# A nanobody against a Psychrobacter thioredoxin family protein

Target protein: MHNGNNIKALRARIIEASPNLCSAESSDKWWLLGTSGCHLCEIAEQLMVRFQSVQPITYENVDIADFNEDLMMEFATTIPVILTPSKRLDYPFSVMDLQQLLAHN

Starting nanobody: QVQLVESGGGLVQAGGSLRLSCTASGRILQDHNPAWFRQAPGKEREFLATVWAKNGRKYYMDSVKGRFTISRDKGKNTVYLQMDSLKPEDTAVYYCTAGPSHASESDYWGQGTQVTVSS

Modelled complex:
């Protein structure tokens, strides 16, 4: 079973729940799922900013606080989460995990 | 170091109610996403409920939806879990956290408060 097919469907559900995401412009971006008031999400974004400064990725913050109940429950205990177009990576993650994520996209 | 203190647990008969309280040091709960978890002996910790700081929306696991209510009093830096229609399966140690994603870090867990529901 391909991880990519499951993630594609999941990203489609998130686009439906997140009116600020533009599906065409966001289709290749990495998404950092989180919300305000989340200490681990702040740590993860600092890591993403540092990674982005030396690697050719683009990412967008996605706020799970606005999700419907079913979708929210998939992420509430696991944020921060990175979703690429094909992969999911749950916190904790390191620079090495991000490098592996980039290499396998 | 974050200090969260749970209270209000005890022994109650099935069908009964309890209200748990969680008090945090400083102003931690005012700008965070407080959550409740529980852990029965020999089981993994289970997320129960959270309220989001951004919009005040509340979310519950199906096992407690309709029976438990999370709330907070920002003036007292306190979060509550009102537990109604209690069942023996609800017997556990109950913990509050500054957010639902803190489940993976043991440094964020206090001692908890024991709830025992007799049949």
């Amino acid at each position: 079973m391909h991880n990519g097919n499951n993630i594609k469907a999941l990203r489609a559900r998130i686009i439906e729940a997140s009116p600020n995401l533009c599906s065409a412009e966001s289709s290749d971006k990495w998404w950092l799922l989180g919300t305000s008031g989340c200490h681990l999400c702040e740590i993860a974004e600092q890591l993403m900013v540092r990674f982005q400064s030396v690697q050719p990725i683009t990412y967008e913050n996605v706020d799970i606080a606005d999700f419907n109940e079913d979708l929210m429950m998939e992420f509430a205990t696991t944020i921060p989460v990175i979703l690429t177009p094909s992969k999911r990576l749950d916190y904790p993650f390191s620079v090495m995990d991000l490098q592996q994520l980039l290499a396998h996209n | 170091q974050v200090q969260l203190v749970e209270s209000g647990g005890g022994l109650v008969q099935a069908g009964g109610s309890l209200r748990l309280s969680c008090t945090a040091s400083g102003r931690i709960l005012q700008d965070h996403n407080p959550a409740w978890f529980r852990q029965a002996p020999g089981k993994e910790r289970e997320f129960l409920a959270t309220v989001w700081a951004k919009n005040g929306r509340k979310y519950y696991m199906d096992s407690v939806k309709g029976r438990f209510t999370i709330s907070r009093d920002k003036g007292k830096n306190t979060v509550y879990l009102q537990m109604d229609s209690l069942k023996p399966e609800d017997t556990a140690v109950y913990y509050c956290t500054a957010g639902p994603s803190h489940a993976s870090e043991s440094d964020y867990w206090g001692q908890g408060t024991q709830v025992t529901v007799s049949s």

The site combined target loop residues Thr35 to Cys38 and Ile79, strand residue Asp63, and helical residues including Ala65, Glu69, Met72, Met73, Ala76 and Thr77. Both chains are numbered sequentially, without an antibody numbering scheme. All structures were modeled, so every effect on binding is a prediction rather than a measurement.

## 1. Trp52Tyr, Lys54Arg, Pro100Leu

Modeling these edits suggested far poorer binding than the starting design, which remained the current lead. In CDR2, Trp52 had covered target Thr35, Ile64, Ala65, Met72 and Ala76, and Lys54 had paired with target Asp63 and Asp66. CDR3's Pro100 had rested on target Ala76. No reliable pose emerged to separate their effects.

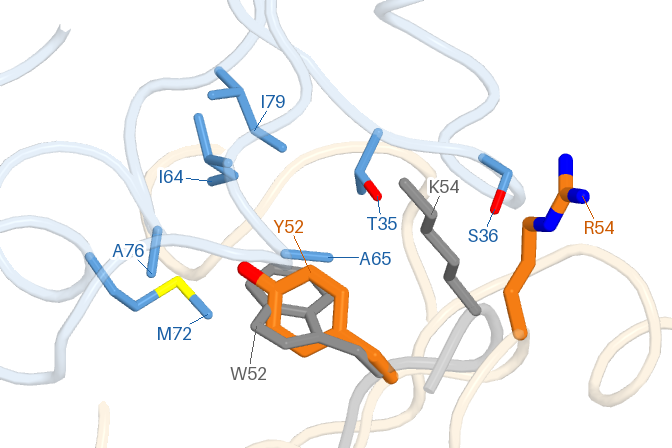
Trp52Tyr and Lys54Arg overlaid on the earlier pose, with old side chains gray, new ones orange and target residues, including Ala65 and Met72, blue. In every panel, a dashed line is a polar contact in that particular model; the text goes by what most predictions agree on, which may be fewer bonds.

## 2. Asn55His, Arg57Lys, Tyr59Asp

These CDR2 edits appeared severely detrimental to predicted binding, leaving the pose uncertain. Asn55 and Arg57 had hydrogen-bonded to the target backbone at Ala65, while Tyr59 lay against target Glu69 and Met72. Aspartate near that glutamate may have been repelled.

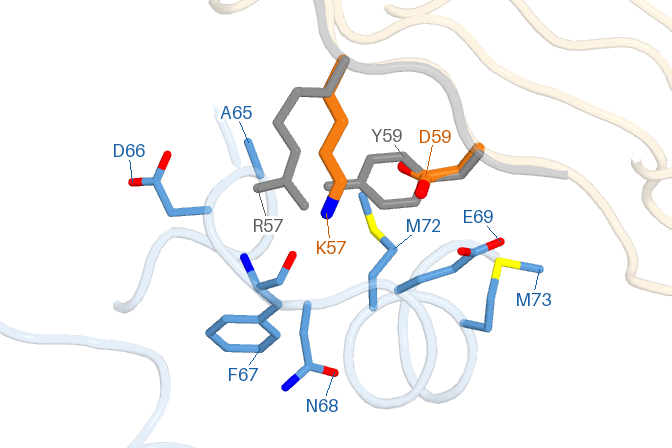
Tyr59Asp and Arg57Lys overlaid on the earlier pose near target Ala65, Glu69 and Met72.

## 3. Asn33Asp, Trp52Leu, Pro100Lys

This variant was predicted to bind far worse than the current lead. CDR1's Asn33 had hydrogen-bonded to the backbone of target Ser36 and Gly37. Aspartate lacks its donor group, leucine is smaller than tryptophan, and lysine added charge where proline had met target Ala76. Without a dependable pose, the cause stayed open.

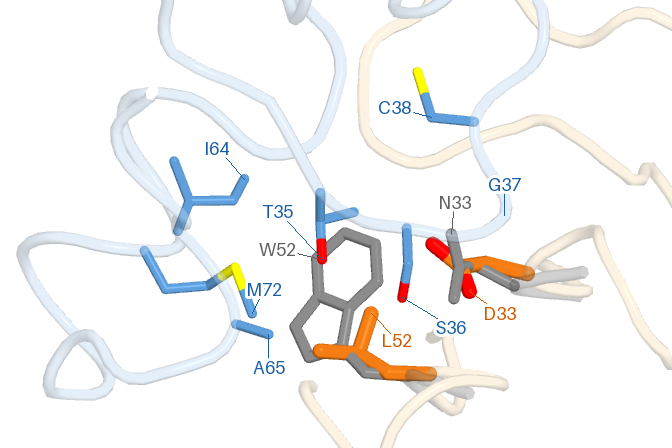
Trp52Leu and Asn33Asp overlaid on the earlier pose near target Ser36, Gly37 and Met72.

## 4. Ser106Ala

Modeling Ser106Ala suggested far poorer binding, with no convincing pose. This CDR3 serine had made no stable target contact, so the interface offered no explanation. Its hydroxyl may have supported the loop's shape.

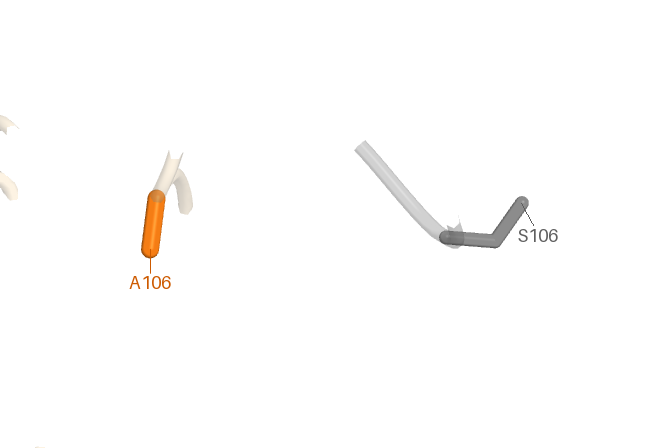
Ser106Ala overlaid on the earlier pose, with no target residue close enough to draw.

## 5. His32Ile

His32Ile appeared beneficial to predicted binding and became the current lead. Both side chains at this CDR1 position only grazed target Gly37, so contacts did not account for the gain.

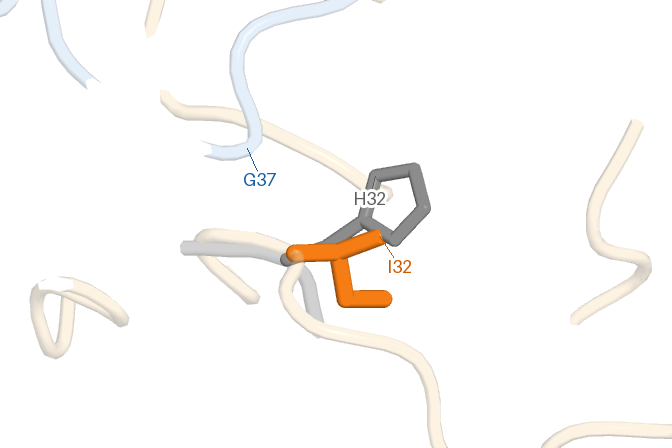
His32Ile beside target Gly37.

## 6. Asn55Asp, Tyr59Trp, Ala103Gln

Relative to the current lead, these edits were expected to weaken binding greatly. Asp55 lost asparagine's hydrogen bonds to target Ala65 and Asp66, Trp59 no longer reached target Met73 or Ala76, and CDR3's Gln103 left target Tyr91. The pose shifted, breaking binder Lys54's salt bridge to target Asp63 and bringing binder Asp62 near target Glu69. Added negative charge plausibly suited this acidic surface poorly.

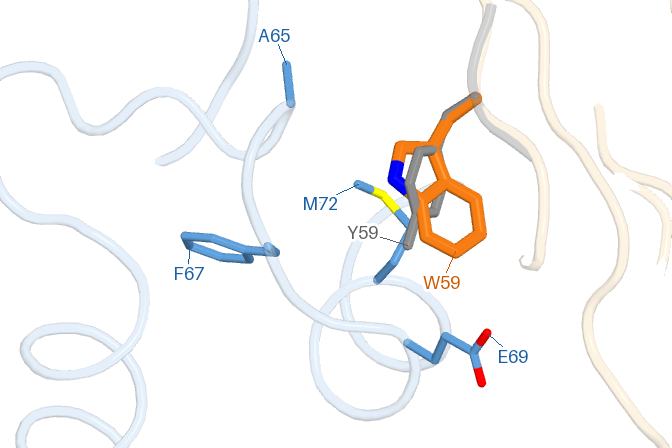
Tyr59Trp near target Glu69 and Met72, with the old binder overlaid on the new pose.

## 7. Ile32Pro, Lys54Pro, Arg57Asn

Modeling this combination suggested far poorer binding and gave no trustworthy pose. It removed Lys54, the partner of target Asp63 and Asp66, and Arg57, which had bonded to the backbone of target Ala65 and Phe67. The prolines might also have distorted their loops.

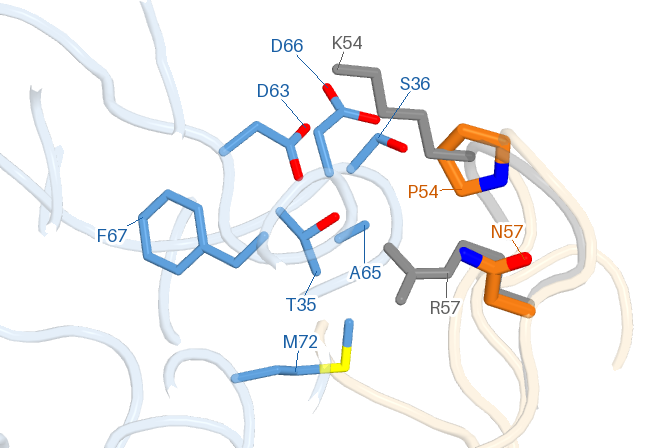
Lys54Pro and Arg57Asn overlaid on the earlier pose near target Asp63, Asp66 and Phe67.

## 8. Ser104Ala

Ser104Ala appeared inconsequential for predicted binding and was not adopted. The CDR3 serine's contact with target Leu40 disappeared, suggesting that it had contributed little.

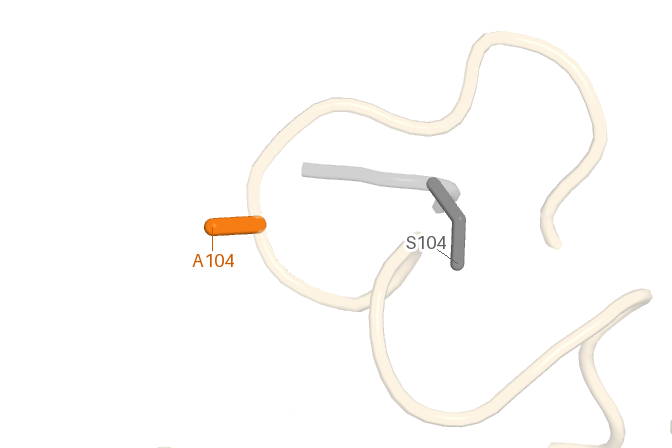
Ser104Ala with the old binder overlaid on the new pose and no target residue within drawing range.

## 9. Asp31Thr, Asn33Asp, Ala53Gly

These edits were predicted to be strongly detrimental, and no pose was reliable. Asp31 and Ala53 had only brushed target Gly37 and Ser36, respectively. Losing Asn33's hydrogen bond to the target Ser36 backbone was a plausible cause, though not an isolated one.

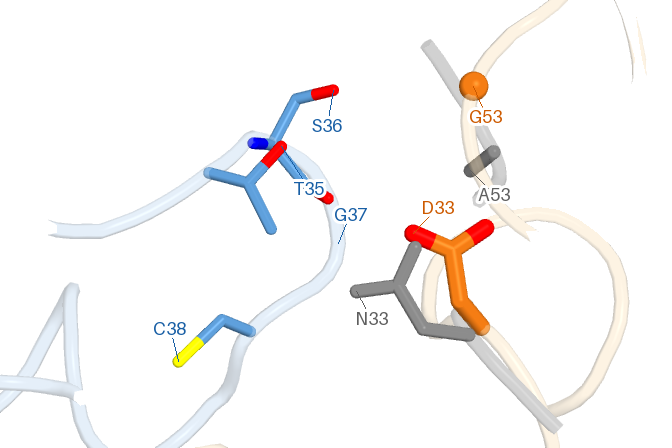
Asn33Asp and Ala53Gly overlaid on the earlier pose near target Ser36 and Gly37.

## 10. Arg57Phe

Modeling Arg57Phe suggested far poorer binding. The ring settled against target Met72 but could not reproduce arginine's hydrogen bonds to the backbone of target Ala65 and Phe67. Binder Lys54, Asn55 and Tyr59 also lost contacts, implying that arginine had helped seat CDR2.

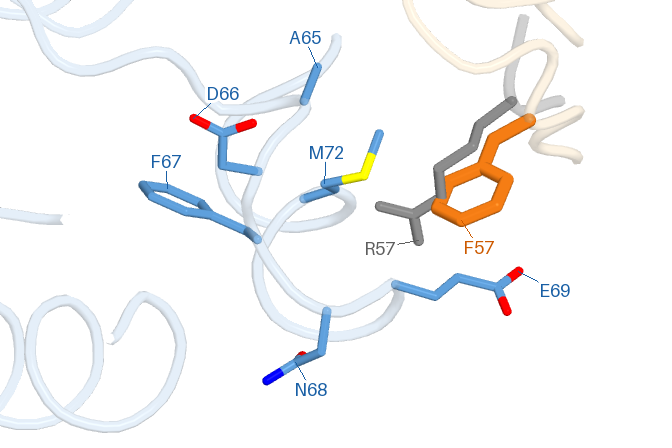
Arg57Phe near target Ala65, Phe67 and Met72.

## 11. Trp52Phe, Ala103Trp, Ser104Phe

This aromatic set appeared neutral for predicted binding and was not retained. Phe52 kept tryptophan's contacts except target Ala76, Trp103 extended from target Tyr91 to Pro92, and Phe104 stayed on target Leu40. Binder Asn55 lost its bond to target Asp66. Gains and losses may have canceled.

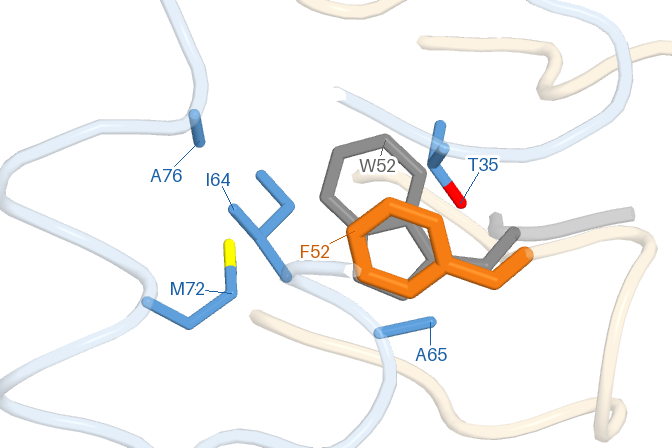
Trp52Phe among target Thr35, Ile64, Ala65, Met72 and Ala76.

## 12. Ser101Gly

Ser101Gly was expected to bind worse than the current lead. The CDR3 serine had packed against target Ile79 and hydrogen-bonded to its backbone, whereas glycine merely skimmed target Ala76 and Thr77. A new contact between binder His102 and target Thr78 apparently did not compensate.

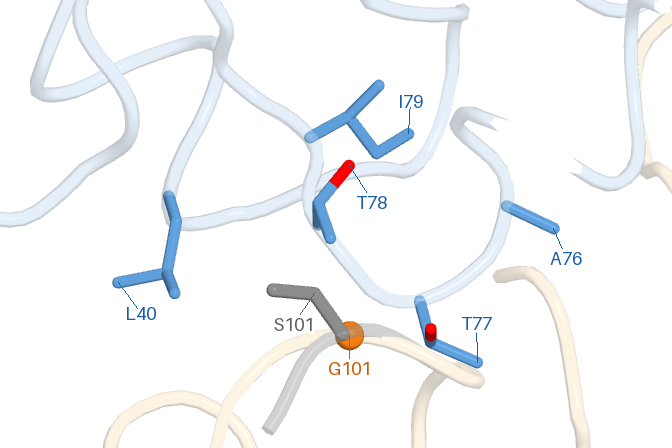
Ser101Gly near target Ala76, Thr77 and Ile79.

## 13. Trp52Leu, Lys58Ser, Ser104Ala

Modeling these edits suggested better binding, and all three entered the current lead. Leu52 kept only target Ala65 and Met72, while Ser58 and Ala104 made no lasting contact. Binder Asn33 and Met61 gained packing against target Gly37 and Met73, respectively, although binder Lys54 and Asn55 both released target Asp66.

The smaller leucine may have let the surfaces settle differently, but no edit could be credited alone. Ser104Ala had been neutral by itself, and Trp52Leu had fared badly with other partners in variant 3.

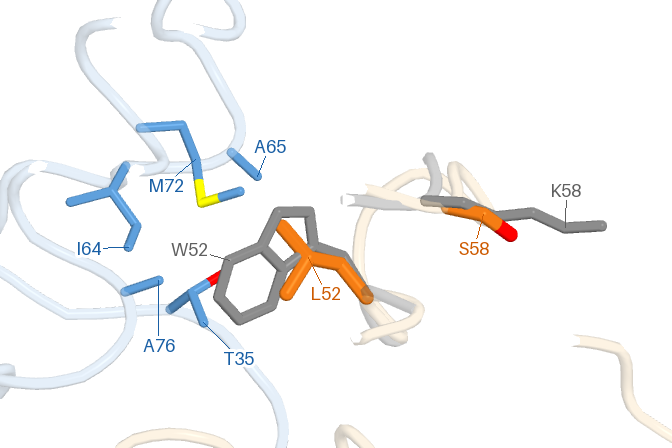
Trp52Leu and Lys58Ser, with target residues including Ala65 and Met72.

## 14. Ile32Val, Asn33Lys, Ser101Gly

These edits appeared severely detrimental to predicted binding, leaving the pose unresolved. Besides trimming the peripheral Ile32, they removed the side chains that had bonded to the target backbone at Ser36 and Ile79, probably loosening both attachments.

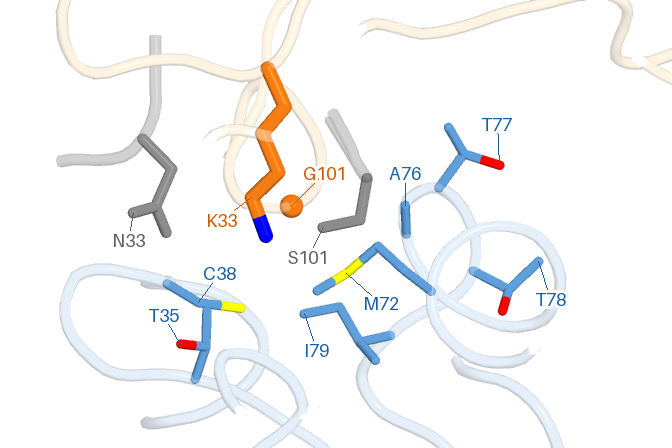
Ser101Gly and Asn33Lys near target Thr35, Cys38 and Ile79.

## 15. Asn33Tyr, Tyr59Val, His102Tyr

This variant was predicted to bind far worse than the current lead. Tyr33 traded the bond to target Ser36 for bonds to target Gly37 and Ala76 and packing against target Thr35, Cys38 and Ile79. Val59 lost target Glu69, and CDR3 position 102 remained marginal. Binder Lys54 switched from target Asp63 to Asp66, and binder Arg57 regained its backbone bonds. These contacts did not readily explain so large a decline.

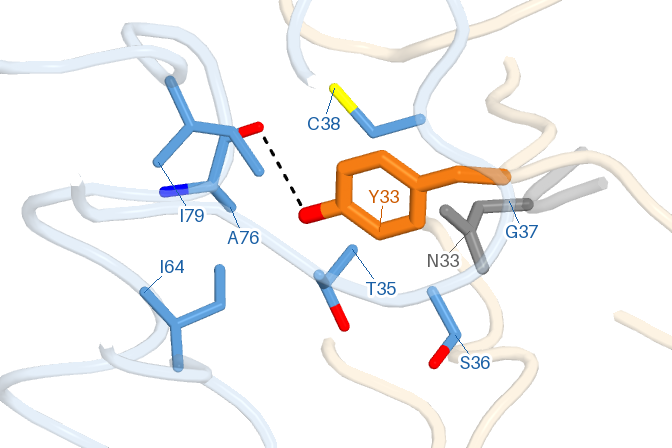
Asn33Tyr among target Thr35, Gly37, Cys38, Ala76 and Ile79.

## 16. Asn33Glu

Modeling Asn33Glu suggested far poorer binding, without a credible pose. Asparagine had bonded to target Ser36 and nestled against target Gly37. Glutamate is longer, charged and unable to donate a side-chain hydrogen bond. Together with the other replacements here, this pointed to a need for a compact, neutral amide.

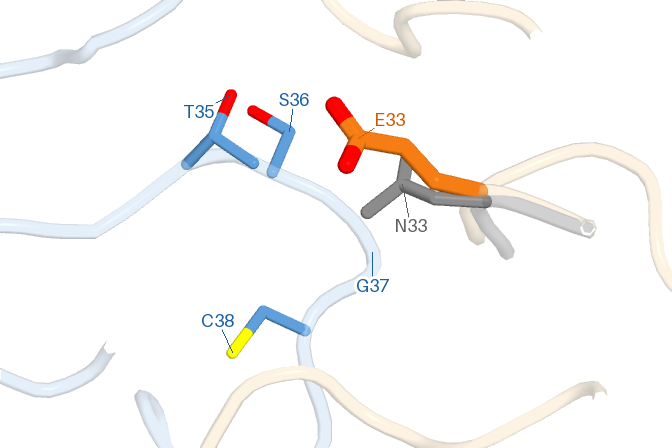
Asn33Glu overlaid on the earlier pose near target Ser36 and Gly37.

## 17. Ser101Tyr

Ser101Tyr appeared inconsequential for predicted binding, so serine stayed. Tyrosine gave up the hydrogen bond to target Ile79 but still packed there, reached target Cys38, and bonded to the backbone of target Gly37 and Ala76. Unlike glycine, it seemed to replace what it removed.

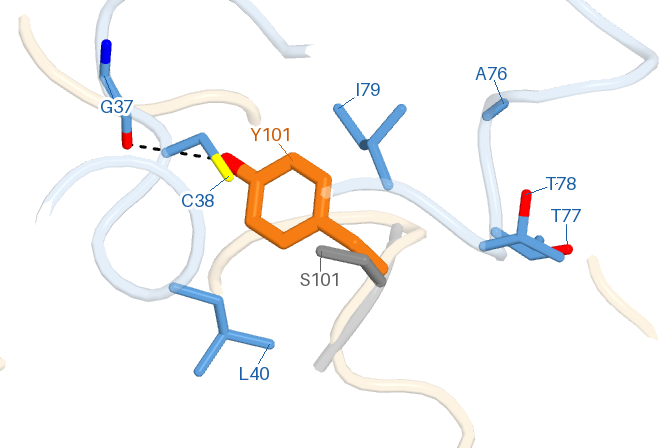
Ser101Tyr near target Gly37, Cys38, Ala76 and Ile79.

## The resulting design

Variant 13 was the best overall, carrying His32Ile, Trp52Leu, Lys58Ser and Ser104Ala. It had a confidently modeled interface and was predicted to bind far better than the starting nanobody.

Final sequence: QVQLVESGGGLVQAGGSLRLSCTASGRILQDINPAWFRQAPGKEREFLATVLAKNGRSYYMDSVKGRFTISRDKGKNTVYLQMDSLKPEDTAVYYCTAGPSHAAESDYWGQGTQVTVSS

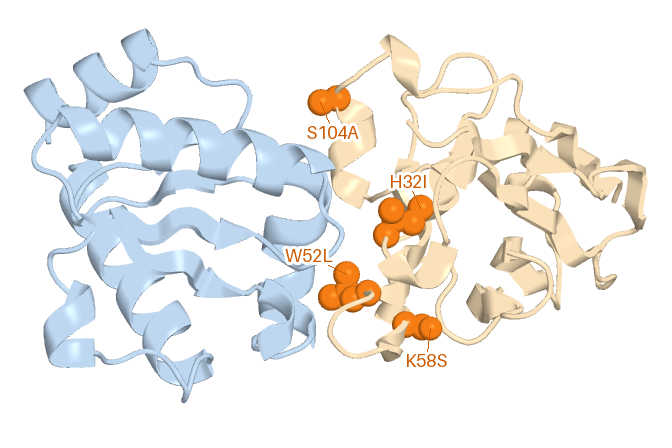
The final complex, with the target pale blue, the binder pale orange and side chains differing from the start as orange spheres.

## What this target wants

The predictions favored hydrogen bonds to exposed target backbone, from binder Asn33 to Ser36, Asn55 to Ala65 and Ser101 to Ile79. Position 101 also accepted tyrosine, which found other backbone partners.

Target Ala65, Met72, Met73, Ala76 and Thr77 were covered by the binder's nonpolar and aromatic Leu52, Tyr59 and Pro100, with framework Phe47 and Met61. Position 52 did not require a large ring. Binder Lys54 and Lys65 supplied positive charge for target Asp63 and Glu69, respectively.

The predictions also favored Ile32, Arg57 and Ser106, although none featured among the final design's main contacts. They argued against replacing Asn33, against phenylalanine at 57 or glycine at 101 and, more tentatively, against acidic side chains at 55 and 59, facing the target's own carboxylates.